The target is a tetratricopeptide repeat protein from Hyphomicrobiales, possibly just one domain of it.

Target sequence: MMMDIVADVLLMLSSFALRTQFLEKATFYSRVGVALYPEDVRLREIYAYALLVDGKIAEAKDALESITSNSRNVAFLRMKILLQLSPPSGERQNAIKIYLRKEYV

The site lies across several helices and mixes hydrophobic side chains with charged ones, mostly arginines and lysines. The binder is a 120-residue nanobody.

Starting design: QVQLQESGGGLVQAGGSLRLSCAASGSISDFDFVDWDRQAPGKQRELVATIADDGSTLYADSVKGRFTISRDNAKNTVYLQMNSLKPEDTAVYYCNARKYRIFLPNDDYWGQGTQVTVSS

The predicted pose of the binder on its target:
């Protein structure tokens, strides 16, 4: 059993809301999760993802900047945000390449 | 559940061209990436080209400048235009459509493959 059951429930509710396309609820649960558990990287990841799916790209970018881990989730989010923002030459290609590589922790 | 069907493979002389098609039974725009991979006998499958949902493309170094990936969302089809073909391009070519979801199951669909044979 994980020590932070409330964090796990908020993560699960955010995920389910995303799957069922209730984007306002997904953003709400994940925002609450980040506020209550600021050190839980999973909640920061799903919050950035909920914002991205909701089309709030600048907010998704801001939420992602505080994450220092090198997970596949973070690589995916960085890639999708760069693709949306038309970044400087070369960065898009590199972000796709990084995401497609399978060596994540 | 999406089905992918490749077509356009065949036998061609070196220097020739082929156009592969990957037709999807559902909306191709729902996926983050549609890839072309290839596998030659006795070798590992390798990524050849990919097209992202926003139209961004990536190519393996071995095919840059010779191959072009493109997409027609109205026809739910992804294409691989292969020019200046070499014998080392001989392989089974597979179409792969992928959707990534954070903390939810991903989608990863493969076609059956189409043989490309390049004779010298």
């Amino acid at each position: 059993m994980m020590m932070d059951i409330v964090a796990d429930v908020l993560l699960m509710l955010s995920s389910f809301a995303l799957r069922t396309q209730f984007l306002e609820k997904a953003t709400f649960y994940s925002r609450v999760g980040v506020a209550l558990y600021p050190e839980d990287v999973r909640l920061r990841e799903i919050y950035a993802y909920a914002l991205l799916v909701d089309g709030k790209i600048a907010e998704a970018k801001d939420a992602l900047e505080s994450i220092t881990s090198n997970s596949r989730n973070v690589a995916f989010l960085r890639m999708k945000i760069l693709l949306q923002l038309s970044p400087p030459s070369g960065e898009r290609q590199n972000a796709i390449k990084i995401y497609l590589r399978k060596e994540y922790v | 559940q999406v089905q992918l069907q490749e077509s356009g493979g065949g036998l061609v002389q070196a220097g020739g061209s082929l156009r592969l098609s990957c037709a999807a039974s559902g909306s191709i725009s729902d996926f983050d990436f549609v890839d072309w991979d290839r596998q030659a006998p006795g070798k590992q499958r390798e990524l050849v080209a990919t097209i992202a949902d926003d139209g961004s493309t990536l190519y393996a170094d071995s095919v840059k400048g010779r191959f072009t990936i493109s997409r027609d969302n109205a026809k739910n089809t992804v294409y691989l235009q292969m020019n200046s073909l070499k014998p080392e391009d001989t392989a089974v070519y597979y179409c792969n459509a992928r959707k990534y979801r954070i903390f939810l199951p991903n989608d990863d669909y493969w076609g059956q493959g189409t043989q490309v044979t390049v004779s010298s």

Residues are numbered sequentially along each chain, not by an antibody scheme. Nothing here is measured in a lab: both the structures and the outcomes are computed. Each round makes one or two substitutions in the template, the best nanobody so far, and is compared with it.

## Round 1: position 54

Q: Asp54 in CDR2 lies against the target's Leu83 and forms a salt bridge with its Arg92. What does Asp54 to Ala do?

A: Predicted affinity is far lower, and the template stays. The calculation cannot place this variant with confidence, so its contacts are unknown. One inference is that this spot, near an arginine, needs an acidic side chain or more reach than alanine offers.

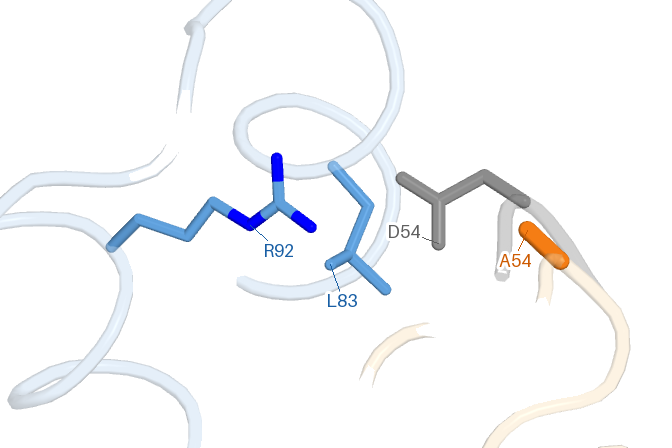
Asp54 to Ala beside the target's Leu83 and Arg92, with the old side chain gray, the new one orange and target residues blue. Here and below, any dashes link polar atoms that lie close in one sampled model; a bond that most other predictions lack is treated as absent in the text.

## Round 2: position 100

Q: Tyr100 in CDR3 rests on the target's Arg72, Phe76 and Tyr99 and hydrogen-bonds to Asn73. How does Tyr100 to His fare?

A: It is expected to be a stronger binder and becomes the template. Histidine keeps those contacts and adds a hydrogen bond to the target's Tyr99, while the nearby loop contacts shift. A compact ring with polar nitrogens probably suits this partly aromatic, partly polar patch.

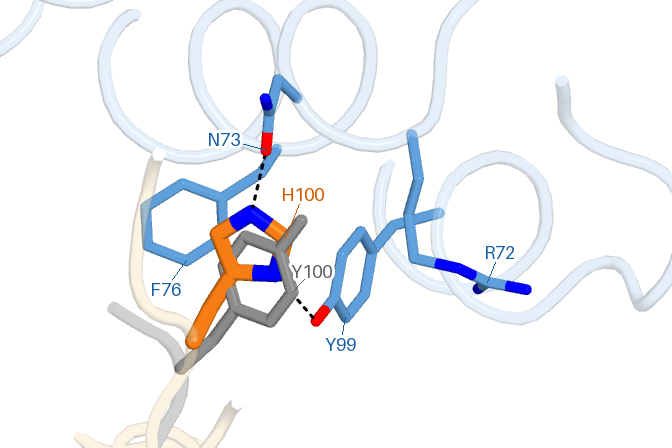
Tyr100 to His with the target's Arg72, Asn73, Phe76 and Tyr99.

## Round 3: position 102

Q: Ile102 in CDR3 contacts the target's Ile46, Tyr49, Asn73 and Leu77, and makes a backbone hydrogen bond to Ser15. What follows from Ile102 to Val?

A: Predicted affinity is about the same, so isoleucine stays. Valine gives up the target's Leu77 and Ser15 but holds the rest, suggesting that a slightly smaller branched side chain is enough.

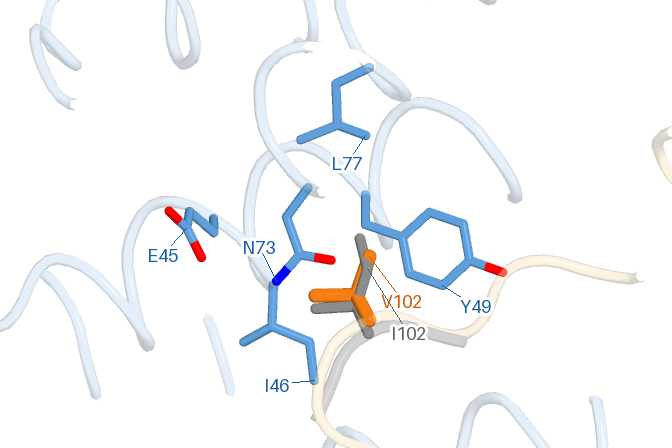
Ile102 to Val with the target's Glu45, Ile46, Tyr49, Asn73 and Leu77.

## Round 4: position 103

Q: Phe103 in CDR3 now sits against the target's Leu11, Met12 and Ser15. What is the effect of Phe103 to Tyr?

A: This is a predicted gain, and it is carried forward. Tyrosine still touches the target's Leu11, but trades the other two for Arg42 and Glu45, hydrogen-bonding to the latter. Its hydroxyl likely anchors the ring where hydrophobic surface meets charged residues.

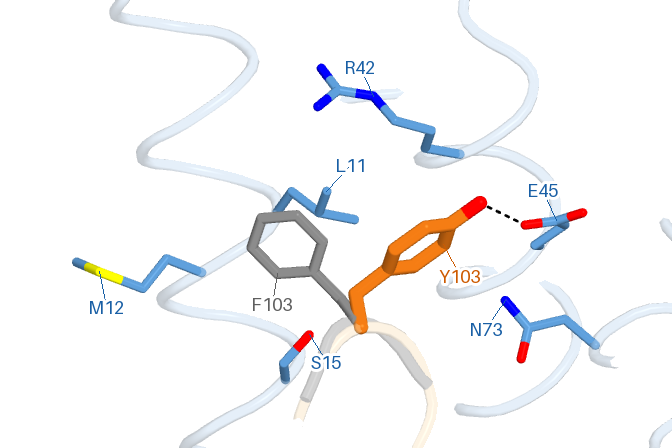
Phe103 to Tyr with the target's Leu11, Met12, Ser15, Arg42 and Glu45.

## Round 5: position 56

Q: Ser56 in CDR2 hydrogen-bonds to the target's Arg92. Does Ser56 to Gln change anything?

A: The calculation shows no real preference, and serine remains. Glutamine keeps that bond, adds one to the target's Ser89, and lies along Arg92, Gln93 and Ile96. The added contacts bring no predicted benefit, perhaps because pinning down a flexible side chain has a cost.

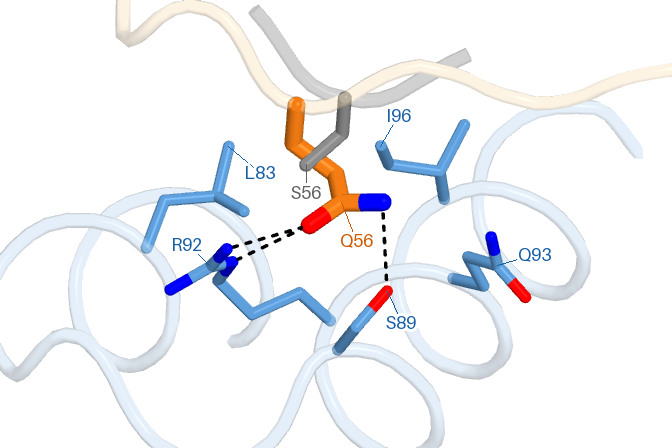
Ser56 to Gln with the target's Ser89, Arg92, Gln93 and Ile96.

## Round 6: positions 56 and 101

Q: Ser56 bonds to the target's Arg92, while Arg101 in CDR3 lies against the target's Arg19, a like charge. What happens with Ser56 to Trp plus Arg101 to Gln?

A: The pair is strongly disfavored by the calculation and is dropped. Trp56 rests on the target's Gln93 and Ile96 without bonding to Arg92, and the nanobody's Thr57 loses its backbone hydrogen bond to Gln93. Gln101 only grazes the target, though the nanobody's Asp107 gains a salt bridge to Arg19. Bulk in CDR2 or lost packing in CDR3 could be responsible; the two cannot be separated.

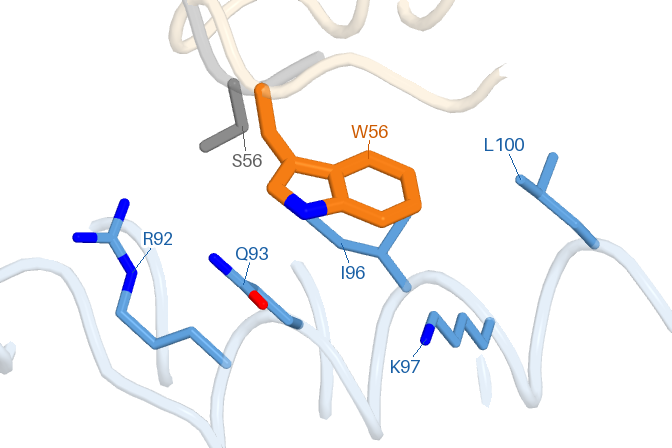
Ser56 to Trp with the target's Arg92, Gln93 and Ile96.

## Round 7: position 52

Q: Ala52 in CDR2 just brushes the target's Ile96. What comes of Ala52 to Thr?

A: Predicted binding holds level, and the template is unchanged. Threonine settles against the target's Ile96, but the nanobody's Phe33 loses that contact, Asp54 its salt bridge and Thr57 its backbone hydrogen bond. The new packing may offset these losses.

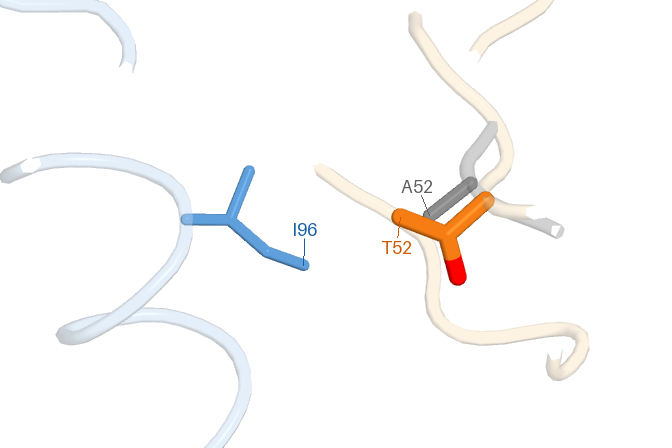
Ala52 to Thr beside the target's Ile96.

## Round 8: position 33

Q: Phe33 in CDR1 nestles against the target's Met79, Ile96 and Tyr99. How does Phe33 to Asp compare?

A: The variant is expected to be a much weaker binder and is set aside. Aspartate only skims the target's Tyr99 and Leu100, and the nanobody's Asp54 loses its salt bridge. A short, charged side chain is probably a poor replacement for a ring covering hydrophobic surface.

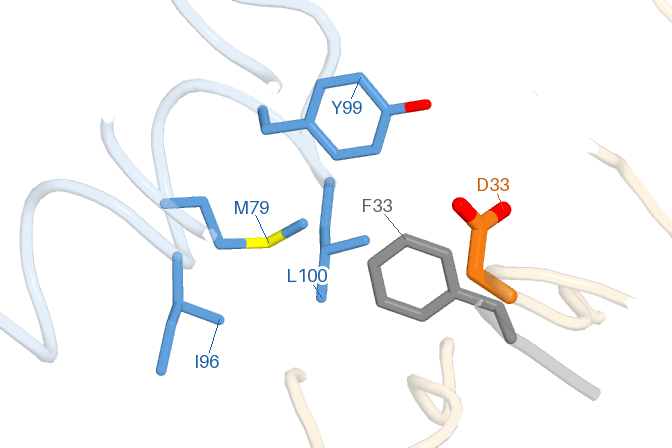
Phe33 to Asp with the target's Met79, Ile96, Tyr99 and Leu100.

## Round 9: positions 50 and 103

Q: Thr50 in CDR2 has a faint contact with the target's Leu100, and Tyr103 touches its Leu11, Arg42 and Glu45, hydrogen-bonding to the last. What about Thr50 to Ser with Tyr103 to Phe?

A: The result is a large predicted loss, so neither is kept. Ser50 has no consistent target contact, and Phe103 retains only the target's Leu11. Round 4 suggests that the missing hydroxyl contributes, but this drop exceeds that gain, so Ser50 may matter too.

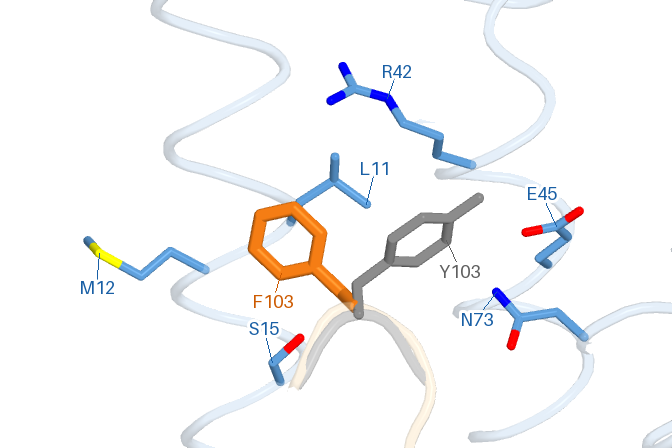
Tyr103 to Phe with the target's Leu11, Arg42 and Glu45.

## Round 10: position 104

Q: Leu104 in CDR3 leans on the target's Ser15, Phe16 and Arg19. What does Leu104 to Gln bring?

A: Predicted affinity hardly moves, and leucine stays. Glutamine loses the target's Phe16 but keeps Ser15 and Arg19, hydrogen-bonding to the arginine's backbone. This fairly polar surface seems to accept either kind of side chain.

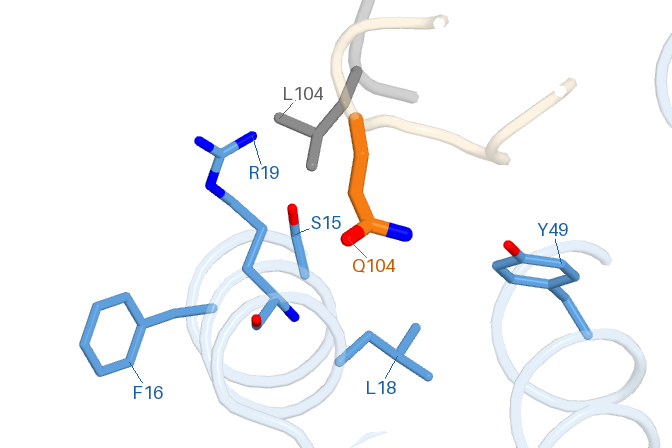
Leu104 to Gln with the target's Ser15, Phe16 and Arg19.

## Round 11: position 100

Q: His100 contacts the target's Arg72, Phe76 and Tyr99 and hydrogen-bonds to Asn73 and Tyr99. How does His100 to Asn fare?

A: Predicted affinity is lower, so histidine is retained. Asparagine keeps only the target's Phe76 and makes a backbone hydrogen bond with Tyr49. Polarity alone appears insufficient, since both histidine and tyrosine use a ring to span this patch.

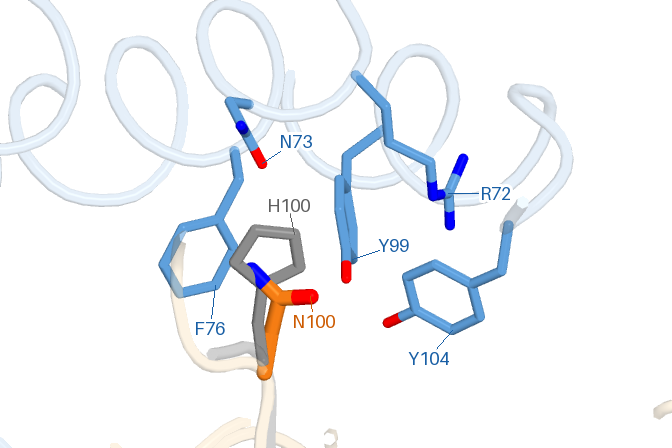
His100 to Asn with the target's Arg72, Asn73, Phe76 and Tyr99.

## Round 12: positions 56 and 104

Q: Ser56 bonds to the target's Arg92, and Leu104 touches its Ser15, Phe16 and Arg19. What follows from Ser56 to Thr with Leu104 to Phe?

A: The calculation favors the pair, which enters the template. Thr56 keeps the hydrogen bond and also fits against the target's Arg92, Gln93 and Ile96. Phe104 lies on the target's Ser15 and Arg19, and the backbone hydrogen bond to Ser15 passes from the nanobody's Ile102 to Tyr103. Threonine may add packing with little flexibility, and a ring may suit the arginine, but neither can be credited alone.

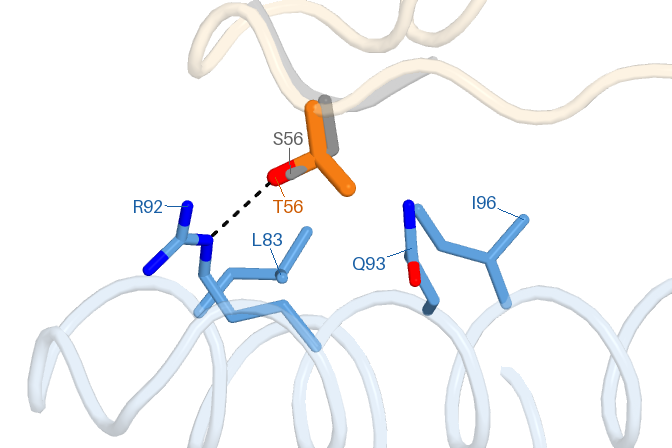
Ser56 to Thr with the target's Leu83, Arg92, Gln93 and Ile96.

## Round 13: position 104

Q: Phe104 rests on the target's Ser15 and Arg19. What is the effect of Phe104 to Tyr?

A: There is no clear predicted gain or loss, and phenylalanine remains. Tyrosine touches only the target's Arg19, and its hydroxyl finds no partner there, again suggesting a tolerant position.

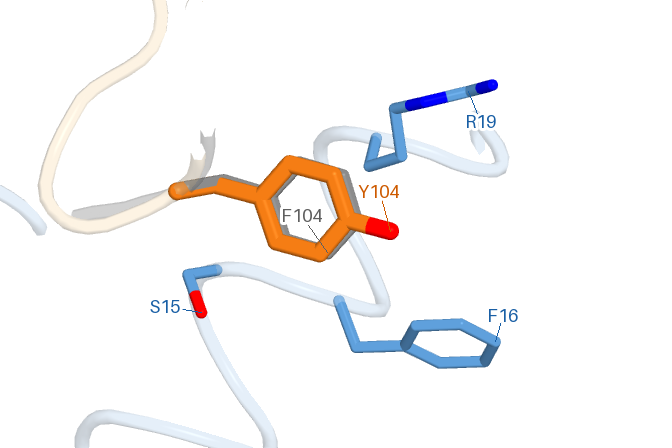
Phe104 to Tyr with the target's Ser15, Phe16 and Arg19.

## Round 14: position 103

Q: Tyr103 contacts the target's Leu11, Arg42 and Glu45, with a hydrogen bond to Glu45 and a backbone one to Ser15. What does Tyr103 to Leu do?

A: This is expected to be a weaker binder, so tyrosine stays. Leucine touches the target's Leu11 and Ile46 but makes neither bond, and the nanobody's Arg101 and Phe104 stop packing against Arg19. Like phenylalanine, leucine cannot hydrogen-bond to the target's Glu45, a likely part of the cost.

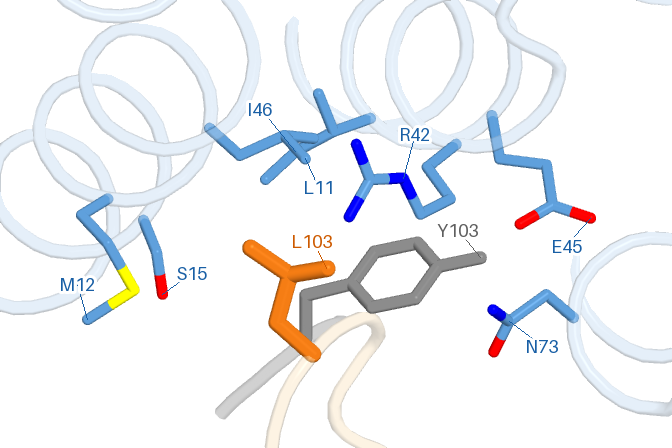
Tyr103 to Leu with the target's Leu11, Ser15, Arg42, Glu45 and Ile46.

## Round 15: position 54

Q: Asp54 touches the target's Leu83 and pairs with its Arg92. How does Asp54 to Glu compare?

A: The two are about even in predicted affinity, and aspartate is kept. Glutamate stays on the target's Leu83 without forming the salt bridge. As in round 7, that bridge seems dispensable, so the alanine result may reflect lost packing or lost negative charge more generally.

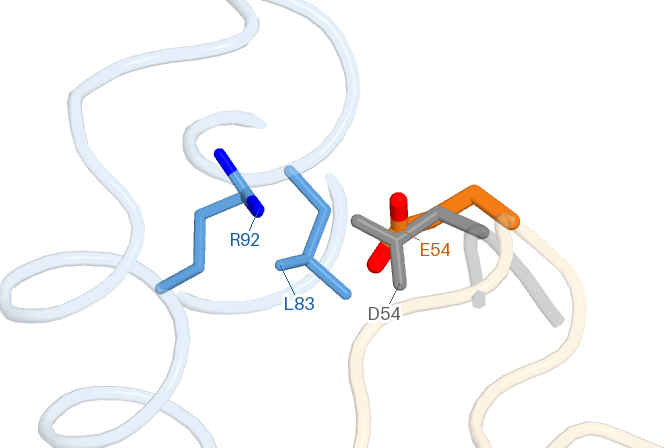
Asp54 to Glu beside the target's Leu83 and Arg92.

## Round 16: position 102

Q: Ile102 sits among the target's Ile46, Tyr49, Asn73 and Leu77. What happens with Ile102 to Trp?

A: Predicted affinity falls sharply, and the template stands. Tryptophan keeps those contacts and adds the target's Glu45 and Phe76, but the nanobody's Tyr103 loses its bond to Ser15, Arg101 its packing on Arg19 and Thr56 its contact with Gln93. The large ring probably displaces its neighbors in a space that suits isoleucine or valine.

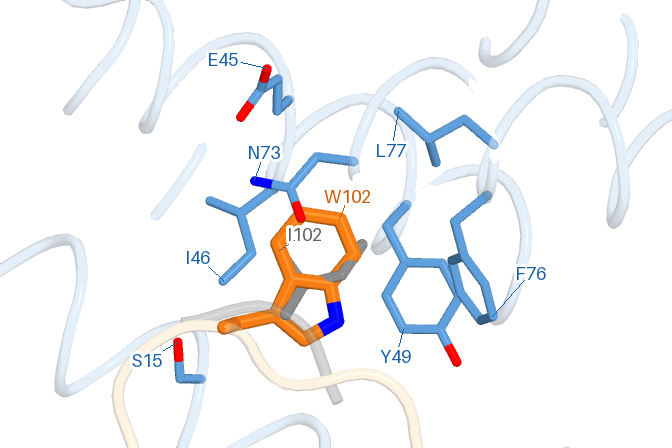
Ile102 to Trp with the target's Glu45, Ile46, Tyr49, Asn73, Phe76 and Leu77.

## What the predictions favor

The best design comes from round 12 and carries Ser56 to Thr, Tyr100 to His, Phe103 to Tyr and Leu104 to Phe. Its interface is modelled with confidence, and it is expected to be a much stronger binder than the start.

Final design: QVQLQESGGGLVQAGGSLRLSCAASGSISDFDFVDWDRQAPGKQRELVATIADDGTTLYADSVKGRFTISRDNAKNTVYLQMNSLKPEDTAVYYCNARKHRIYFPNDDYWGQGTQVTVSS

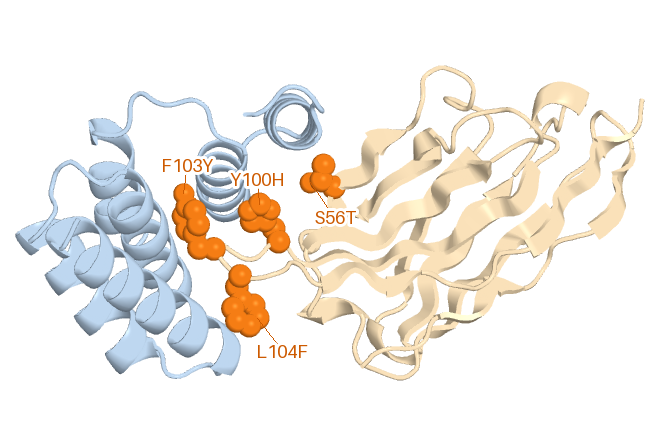
The final complex, with the target pale blue, the nanobody pale orange and side chains that differ from the start as orange spheres.

In CDR3, the predictions favor a compact, hydrogen-bonding ring at 100, a modest branched hydrophobe at 102, and a tyrosine at 103 that reaches the target's Glu45. Position 104 is more forgiving.

In CDR1 and CDR2, they favor keeping phenylalanine at 33 over the target's hydrophobic patch, and an acidic residue at 54 near its Leu83 and Arg92. At 56, serine, glutamine and threonine all hydrogen-bond to that arginine, with threonine's advantage seen only alongside Phe104. The nanobody's Asp32 and Asp53 pair with the target's Lys80, but are untested.

The predictions argue against aspartate at 33, alanine at 54, asparagine at 100, tryptophan at 102, losing the hydroxyl at 103, and combining Trp56 with Gln101. They favor side chains that match the local space and chemistry over those that simply touch more of the target.